Engineering an antibody against a DUF1456 family protein

A tyrosine on an exposed strand is the landmark of this site on a DUF1456 family protein from Moraxellaceae. Both chains of an antibody Fv meet around it, while the heavy chain also reaches a neighboring helical surface. Every verdict on binding comes from assessing a predicted interface, so structures and outcomes alike are computed, not measured.

Target: MNNNYIFQRLLATFDLSRDHELTAKVFELGGQRSEVSKSLVKAWRTHDVSSRYYKPMRDDALESFLDGLQEASKQGLITIYINEGSDD

Starting antibody: VH: QVQLVESGGGVVQPGRSLRLSCAASGFGFSIAYMHWVRQAPGKGLEWVAVMRYDGDKKDYVDSVKGRFTISRDNSKNTLYLQMNRLRAEDTAVYYCARSDYVISLKFKGGRILSVDVWGQGTTVTVSS VL: DIQMTQSPSSLSASVGDRVTITCRASQGIGNRFGWYQQKPGKAPKRLIYATKRLESGVPSRFSGSGSGTEFTLTISSVQPEDFVTYYCLQNKSSPYTFGGGTKVEIK

This is the structural model for those sequences.
């Protein structure tokens, strides 16, 4: 299990897998100093280290994403609930 | 802490224009979908427009299409509504509003936009 | 467009009464539905999102139910501060549409 795998699972959980621009803005909210491009976010979704598209995600980048999610939640931008049955 | 403050309302004659502003603070404005909602005197709420967090996409209620333009400046944390060719029926309190992303944890699925934060409104009166 | 029919348009109640307000959507909207409260001269506030999820800080006497096309807001024991106006909102697709509102008045 690597950081890219963890990141991919977080993206799926928060329904960010198909919105790389919003994902990059979450990094920004988490204090990421350098610009996180949507192409880089897409590369970090590649968790198979044997893939030619694999770019390893560093610990500090994953931490910034988690900080961004936490800050977004603190600001009320994310509201999470547990489905009870067929709510959707 | 999360705050939306509208301005730019006033009294104008039919056919004239106004530009409303909404100053946002206390949240990552460039992440949020933003809305305008209006309420005519003594009447119910009417949703007017939405703009995507990056300004890329927008939509309007049919009665304002072609006359109103929603826009945003993420560097200034400000949402705008340009209102052209104003009519008497546009007379209302105009609210700036934020939506959050509502996410279900039980199933992977879409993010739902739900209006969660409102400004106090700015009044537009269109009369001769 | 999705029309929201809210009923009743007004009702009278005494403190402690159970109050029920209904909205009907013109087509299925899943759970993409919420309830808003508006006090006179104030902006609306969200009470309920995703049909039955209570906003933080909203008293537990408020509850939401329904699915698809029929939705209900219930106040189990109405309090003096609850004699205000309530709106439903569908947020499945733009244009988002509010119900016509229900004014809850003291008897």

Numbering is sequential along each chain and follows no antibody scheme. At the start, heavy-chain Y101, I103 and L105 in CDR-H3 pair backbone to backbone with target L77, T79 and Y81, the landmark tyrosine. CDR-H1 lies against target L22, K25, L29 and Q75. Each mutant is made from, and compared with, the best design so far, called the incumbent.

1. The first mutant combines heavy-chain Y101N and L105T. Both original residues pair with the target backbone, while their side chains meet target L22 and target I80 and I82, respectively. The computed verdict is strongly detrimental. No reliable pose emerges, so new contacts cannot be read. Smaller, polar side chains probably strip nonpolar cover from both ends of the paired strand.

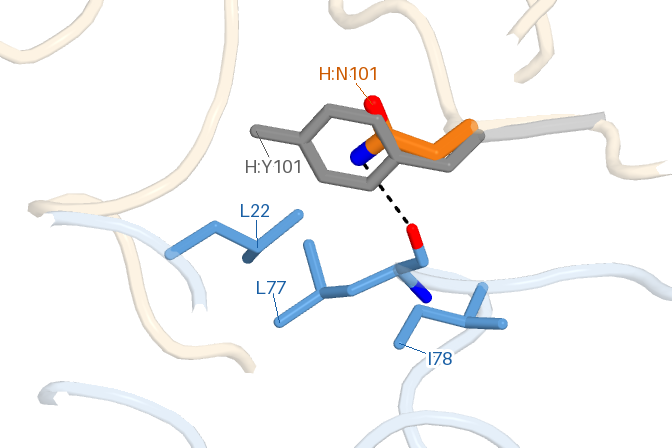
Heavy-chain Y101N is shown with target L22, L77 and I78, with the old side chain gray, the new one orange and target residues blue. The close-ups each come from a single predicted structure, whose polar contacts are dashed; only those that persist from model to model count as bonds in the text.

2. Heavy-chain I31F accompanies G109E. The isoleucine rests against target L22, K25 and L29, and the glycine has no lasting partner. In a word, the prediction is better, and this mutant becomes the incumbent. The phenylalanine keeps those contacts and adds target V26, L77 and I78, apparently filling a hydrophobic hollow more completely. The glutamate hydrogen-bonds to target Y81 and N83. Either mutation could supply the gain.

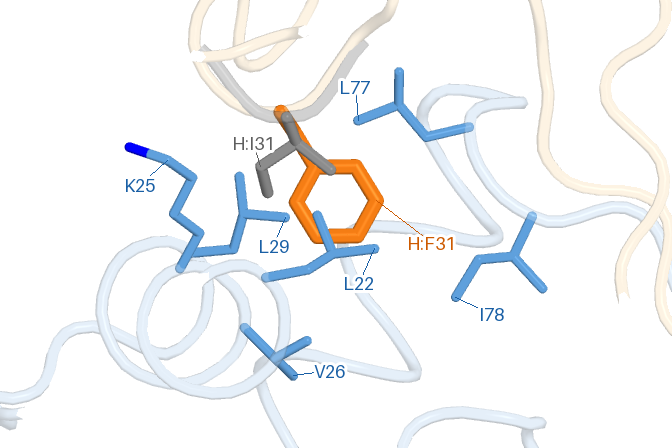
Heavy-chain I31F is shown among target L22, K25, V26, L29, L77 and I78.

3. Heavy-chain Y101V and E109N replace the tyrosine touching target L22 and the glutamate bonded to target Y81 and N83. It seems from the model that this mutant binds far less strongly than the incumbent. Valine retains the backbone pairing and the leucine contact, but asparagine only grazes the target. The glutamate's lost hydrogen bonds may matter, as may the missing aromatic bulk.

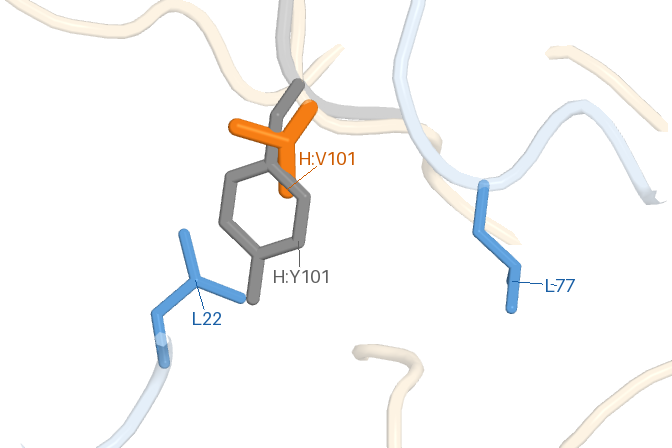
Heavy-chain Y101V is shown beside target L22 and L77.

4. Heavy-chain Y101L and E109Y alter the same residues, which face target L22 and target Y81 and N83. The predicted effect is severely detrimental. The new leucine preserves the backbone bonds but misses target L22, and the new tyrosine finds no stable contact. Strand pairing alone appears insufficient without suitable side chains around it.

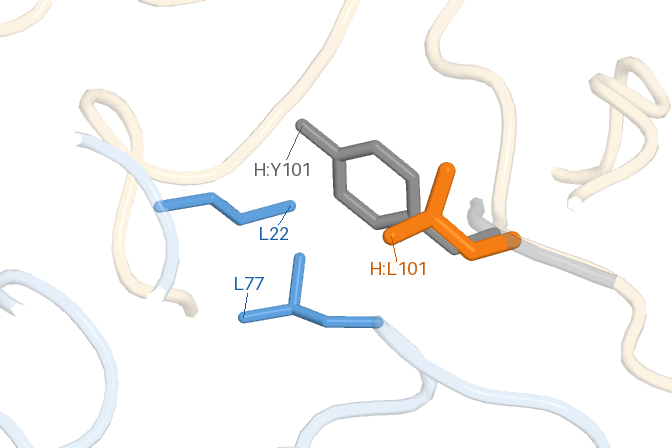
Heavy-chain Y101L is shown beside target L22 and L77.

5. Heavy-chain D100A and F107H join light-chain Y49F. The aspartate touches target L77 and hydrogen-bonds to target T79, against which the light-chain tyrosine rests. Heavy-chain F107 lies along target N83, E84 and G85. Summed up in a word, the computed result is worse. Alanine loses the hydrogen bond and histidine disengages, while light-chain F49 keeps its contact. The heavy-chain mutations are therefore the likelier causes.

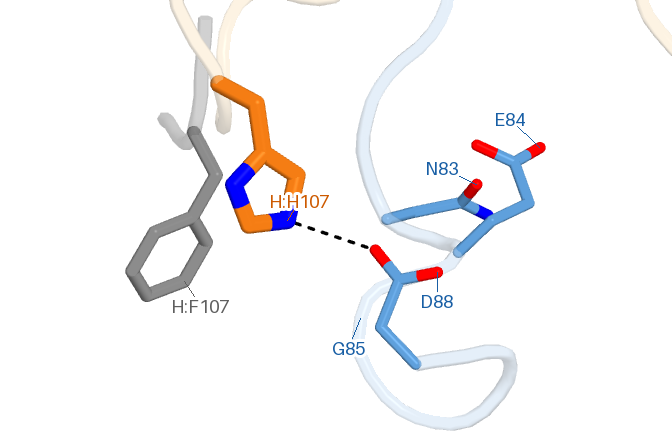
Heavy-chain F107H is shown with target N83, E84, G85 and D88.

6. Heavy-chain G110Y is paired with light-chain R53Y. The glycine merely brushes target D15, and the arginine lies against target Y81. This mutant appears, by prediction, to bind much more weakly than the incumbent. Its placement on the target is uncertain. A large ring replacing glycine could distort CDR-H3, but that effect cannot be separated from the loss of the arginine.

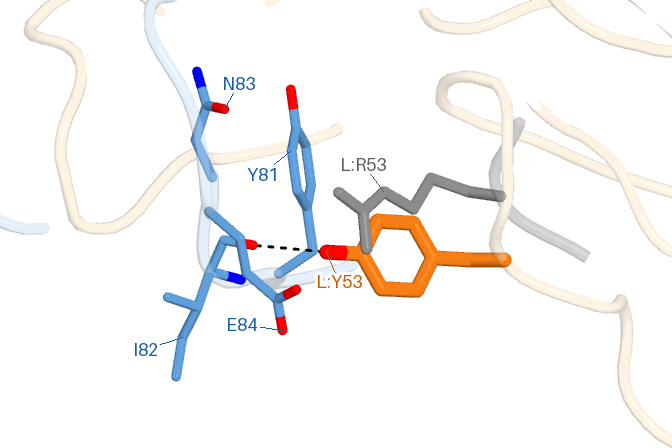
Light-chain R53Y is shown with target Y81, I82, N83 and E84.

7. This mutant carries heavy-chain Y53F and D100E with light-chain R53G. The tyrosine hydrogen-bonds to target D19 and touches target E21, L22 and K25; the aspartate bonds to target T79; the arginine flanks target Y81. The modelled verdict is detrimental. Glutamate preserves the aspartate's contacts, whereas phenylalanine keeps the packing but loses the hydrogen bond. Glycine scarcely reaches target Y81, which also loses its bond to light-chain N31. These losses plausibly outweigh a new salt bridge between heavy-chain R52 and target D19.

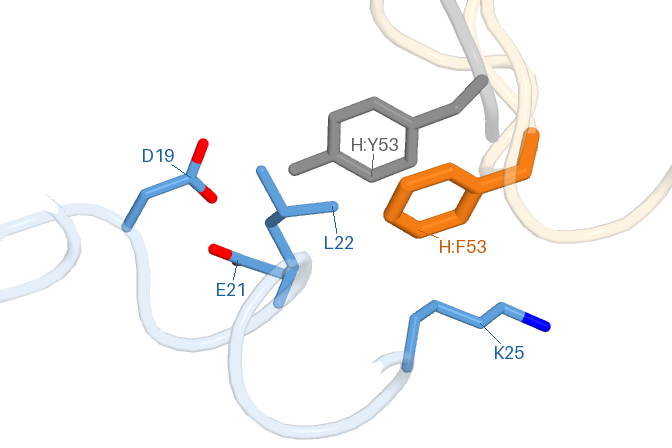
Heavy-chain Y53F is shown with target D19, E21, L22 and K25.

8. Heavy-chain R98E and L105I come with light-chain A50L. The arginine hydrogen-bonds to the backbone of target Q75 and G76, the leucine touches target I80, and the alanine meets target Y81. Put briefly, the prediction is far worse. No trustworthy complex results. Glutamate cannot donate hydrogen bonds to backbone carbonyls as arginine does, which offers one explanation, and crowding at target Y81 offers another.

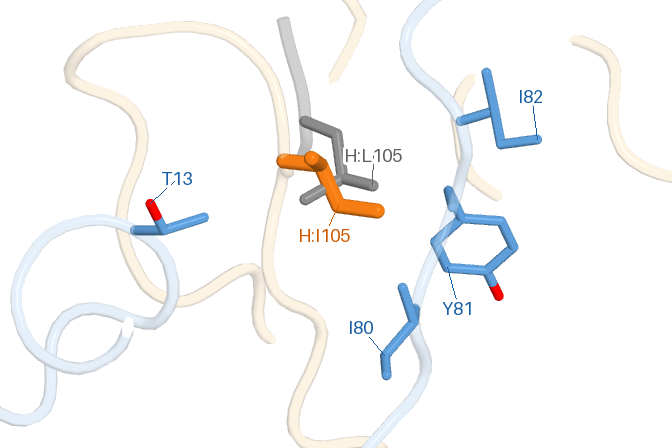
Heavy-chain L105I is shown with target T13, I80, Y81 and I82.

9. Heavy-chain G28T and F107K replace a glycine whose backbone bonds to target Q75 and the ring lying along target N83 to G85. It seems from the calculation that this mutant binds more strongly than the incumbent, which it replaces. Threonine keeps the backbone bond, adds a side-chain bond to target Q75 and touches target L29, a setting that suits its hydroxyl and methyl groups. Lysine stays against target N83 and bonds to the backbone of target D87, and its charge may suit this acidic tail. Both mutations could contribute.

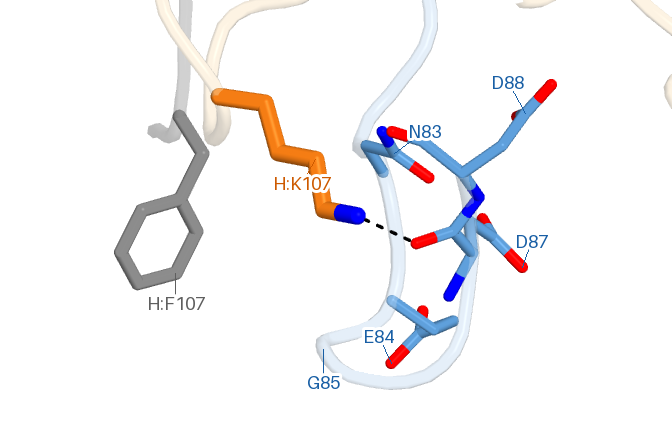
Heavy-chain F107K is shown with target N83, E84, G85, D87 and D88, with the parent antibody superimposed on the mutant's pose.

10. Heavy-chain Y53F and L105V are combined with light-chain R53Q. The tyrosine now touches target E21 and K25, and the leucine meets target F14, I80 and I82. The arginine engages target Y81, I82 and N83 and forms a salt bridge with target D87. The computed verdict is detrimental. Phenylalanine adds target L22, but valine gives up target F14 and I82, and glutamine retains only target Y81. Thinner packing and the arginine's lost polar contacts are both possible causes.

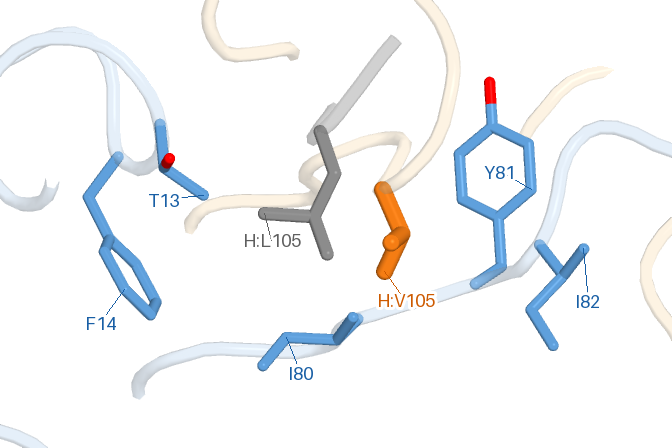
Heavy-chain L105V is shown with target T13, F14, I80, Y81 and I82.

11. Heavy-chain F31Y and Y53H change the ring in the hydrophobic hollow and the ring against target E21 and K25. In short, the modelled result is much worse. The new tyrosine bonds to the backbone of target K25 and V26 but loses target I78, while histidine bonds to target D19 and, through its backbone, target K25. Burying a hydroxyl among nonpolar residues may cost more than its hydrogen bonds repay, although the histidine could share responsibility.

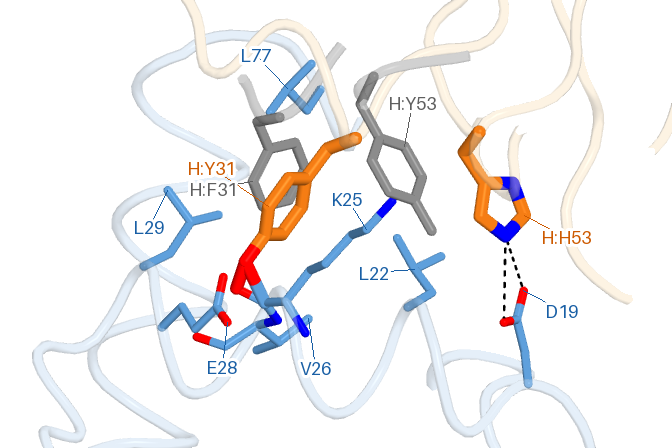
Heavy-chain F31Y and Y53H are shown with target D19, L22, K25, V26, E28, L29 and L77.

12. Heavy-chain F27L and G110D accompany light-chain Y49E. The phenylalanine skims target Q75 and L77, the glycine's backbone bonds to target D15, and the tyrosine rests on target T79. This mutant is predicted to bind far less strongly than the incumbent. The model settles on no dependable pose. New carboxylates near an already acidic target may be repelled, particularly beside target D15.

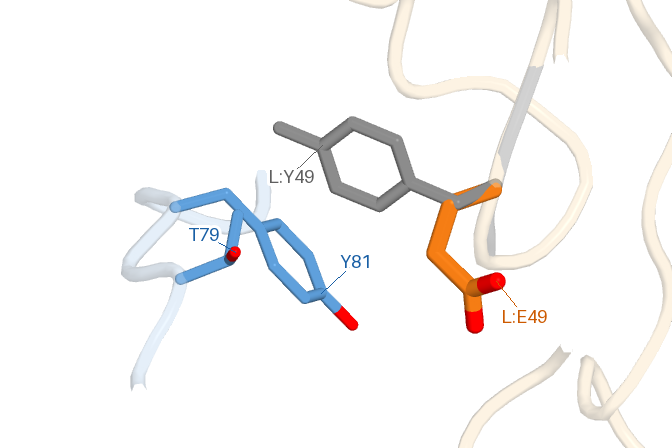
Light-chain Y49E is shown with target T79 and Y81, with the mutant superimposed on its parent's pose.

13. Heavy-chain Y53W, R98V and G110N alter residues that contact, in order, target E21 and K25, target Q75 to L77, and target D15. The predicted effect is strongly detrimental. Tryptophan keeps the packing and asparagine even adds a hydrogen bond to target Y81, but valine makes no lasting contact. Losing the arginine's hold on the target backbone is the most evident explanation, though it is not tested alone.

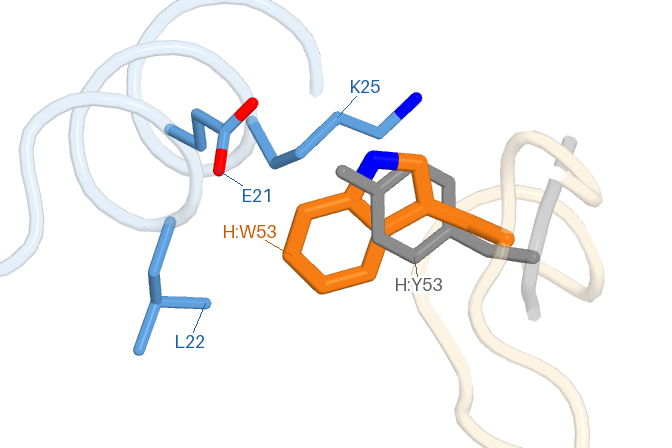
Heavy-chain Y53W is shown with target E21, L22 and K25.

14. Heavy-chain S104A, L105V and K108R all lie in CDR-H3. The serine touches target Y81, the leucine meets target F14, I80 and I82, and the lysine touches target D15 and bonds to the backbone of target A12. The word for this prediction is better, and the mutant becomes the incumbent. Alanine keeps its contact, valine keeps the strand pairing and target I82, and arginine sits near the like-charged target R18. These contacts do not explain the gain. A new backbone bond between heavy-chain K106 and target T13 hints that the loop settles more favorably.

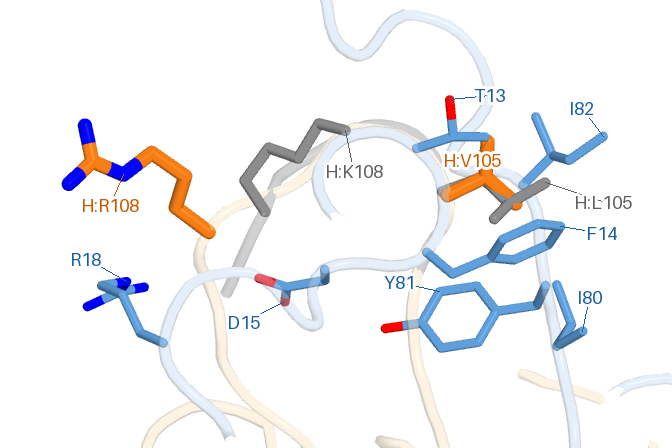
Heavy-chain L105V and K108R are shown with target T13, F14, D15, R18, I80, Y81 and I82.

15. Heavy-chain R52K, Y53F and A104P are made together. The arginine forms a salt bridge with target E21, the tyrosine hydrogen-bonds to that same residue, and the alanine touches target Y81. It seems from the model that this mutant binds less strongly than the incumbent. Lysine keeps the salt bridge, but target E21 loses its hydrogen bonds from heavy-chain positions 53 and 33. Proline still meets target Y81, while neighboring heavy-chain V105 leaves target I82. A depleted polar network or a constrained strand could be responsible.

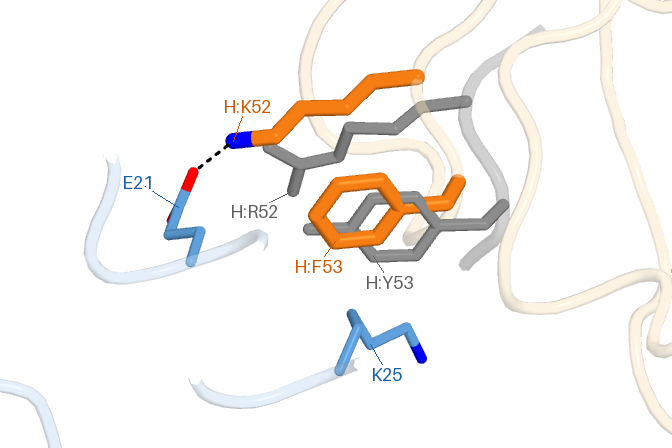
Heavy-chain Y53F and R52K are shown with target E21 and K25.

The best design overall is mutant 14, which carries heavy-chain G28T, I31F, S104A, L105V, F107K, K108R and G109E with an unchanged light chain. Its interface is confidently modelled, and it is predicted to bind far better than the starting antibody.

Final antibody: VH: QVQLVESGGGVVQPGRSLRLSCAASGFTFSFAYMHWVRQAPGKGLEWVAVMRYDGDKKDYVDSVKGRFTISRDNSKNTLYLQMNRLRAEDTAVYYCARSDYVIAVKKREGRILSVDVWGQGTTVTVSS VL: DIQMTQSPSSLSASVGDRVTITCRASQGIGNRFGWYQQKPGKAPKRLIYATKRLESGVPSRFSGSGSGTEFTLTISSVQPEDFVTYYCLQNKSSPYTFGGGTKVEIK

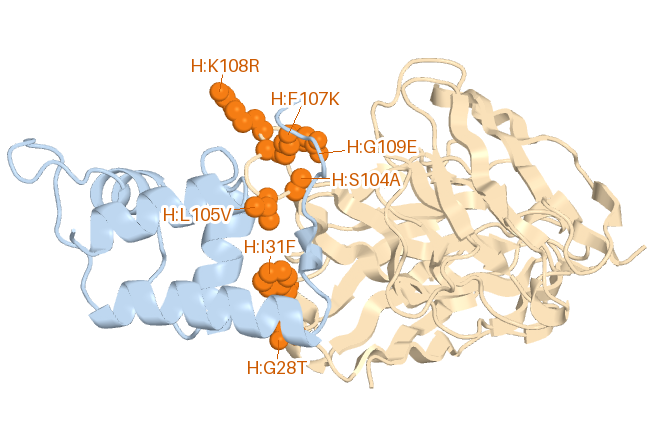
The final complex is shown with the target pale blue, the antibody pale orange and side chains that differ from the start as orange spheres.

The predictions favor a binder that pairs CDR-H3 with the target backbone from L77 to Y81 and supports that pairing with heavy-chain Y101, a nonpolar residue such as heavy-chain I103, and compact side chains at heavy-chain 104 and 105. Against the helical surface, they favor phenylalanine at heavy-chain 31 for the hydrophobic hollow and threonine at heavy-chain 28 beside target Q75.

Around this core, the preferred polar partners are heavy-chain R98 for the target backbone at Q75 and G76, heavy-chain D100 for target T79, heavy-chain R52, Y53 and R111 for the acidic patch of target D19 and E21, and heavy-chain E109 with light-chain R53 for target Y81 and N83.

The predictions disfavor mutants that shrink heavy-chain Y101, add a hydroxyl to heavy-chain F31, or replace heavy-chain Y53, R98 or G110 or light-chain R53. Because every mutation is tested alongside others, these preferences remain inferences: heavy-chain L105V appears in both a predicted loss and a predicted gain.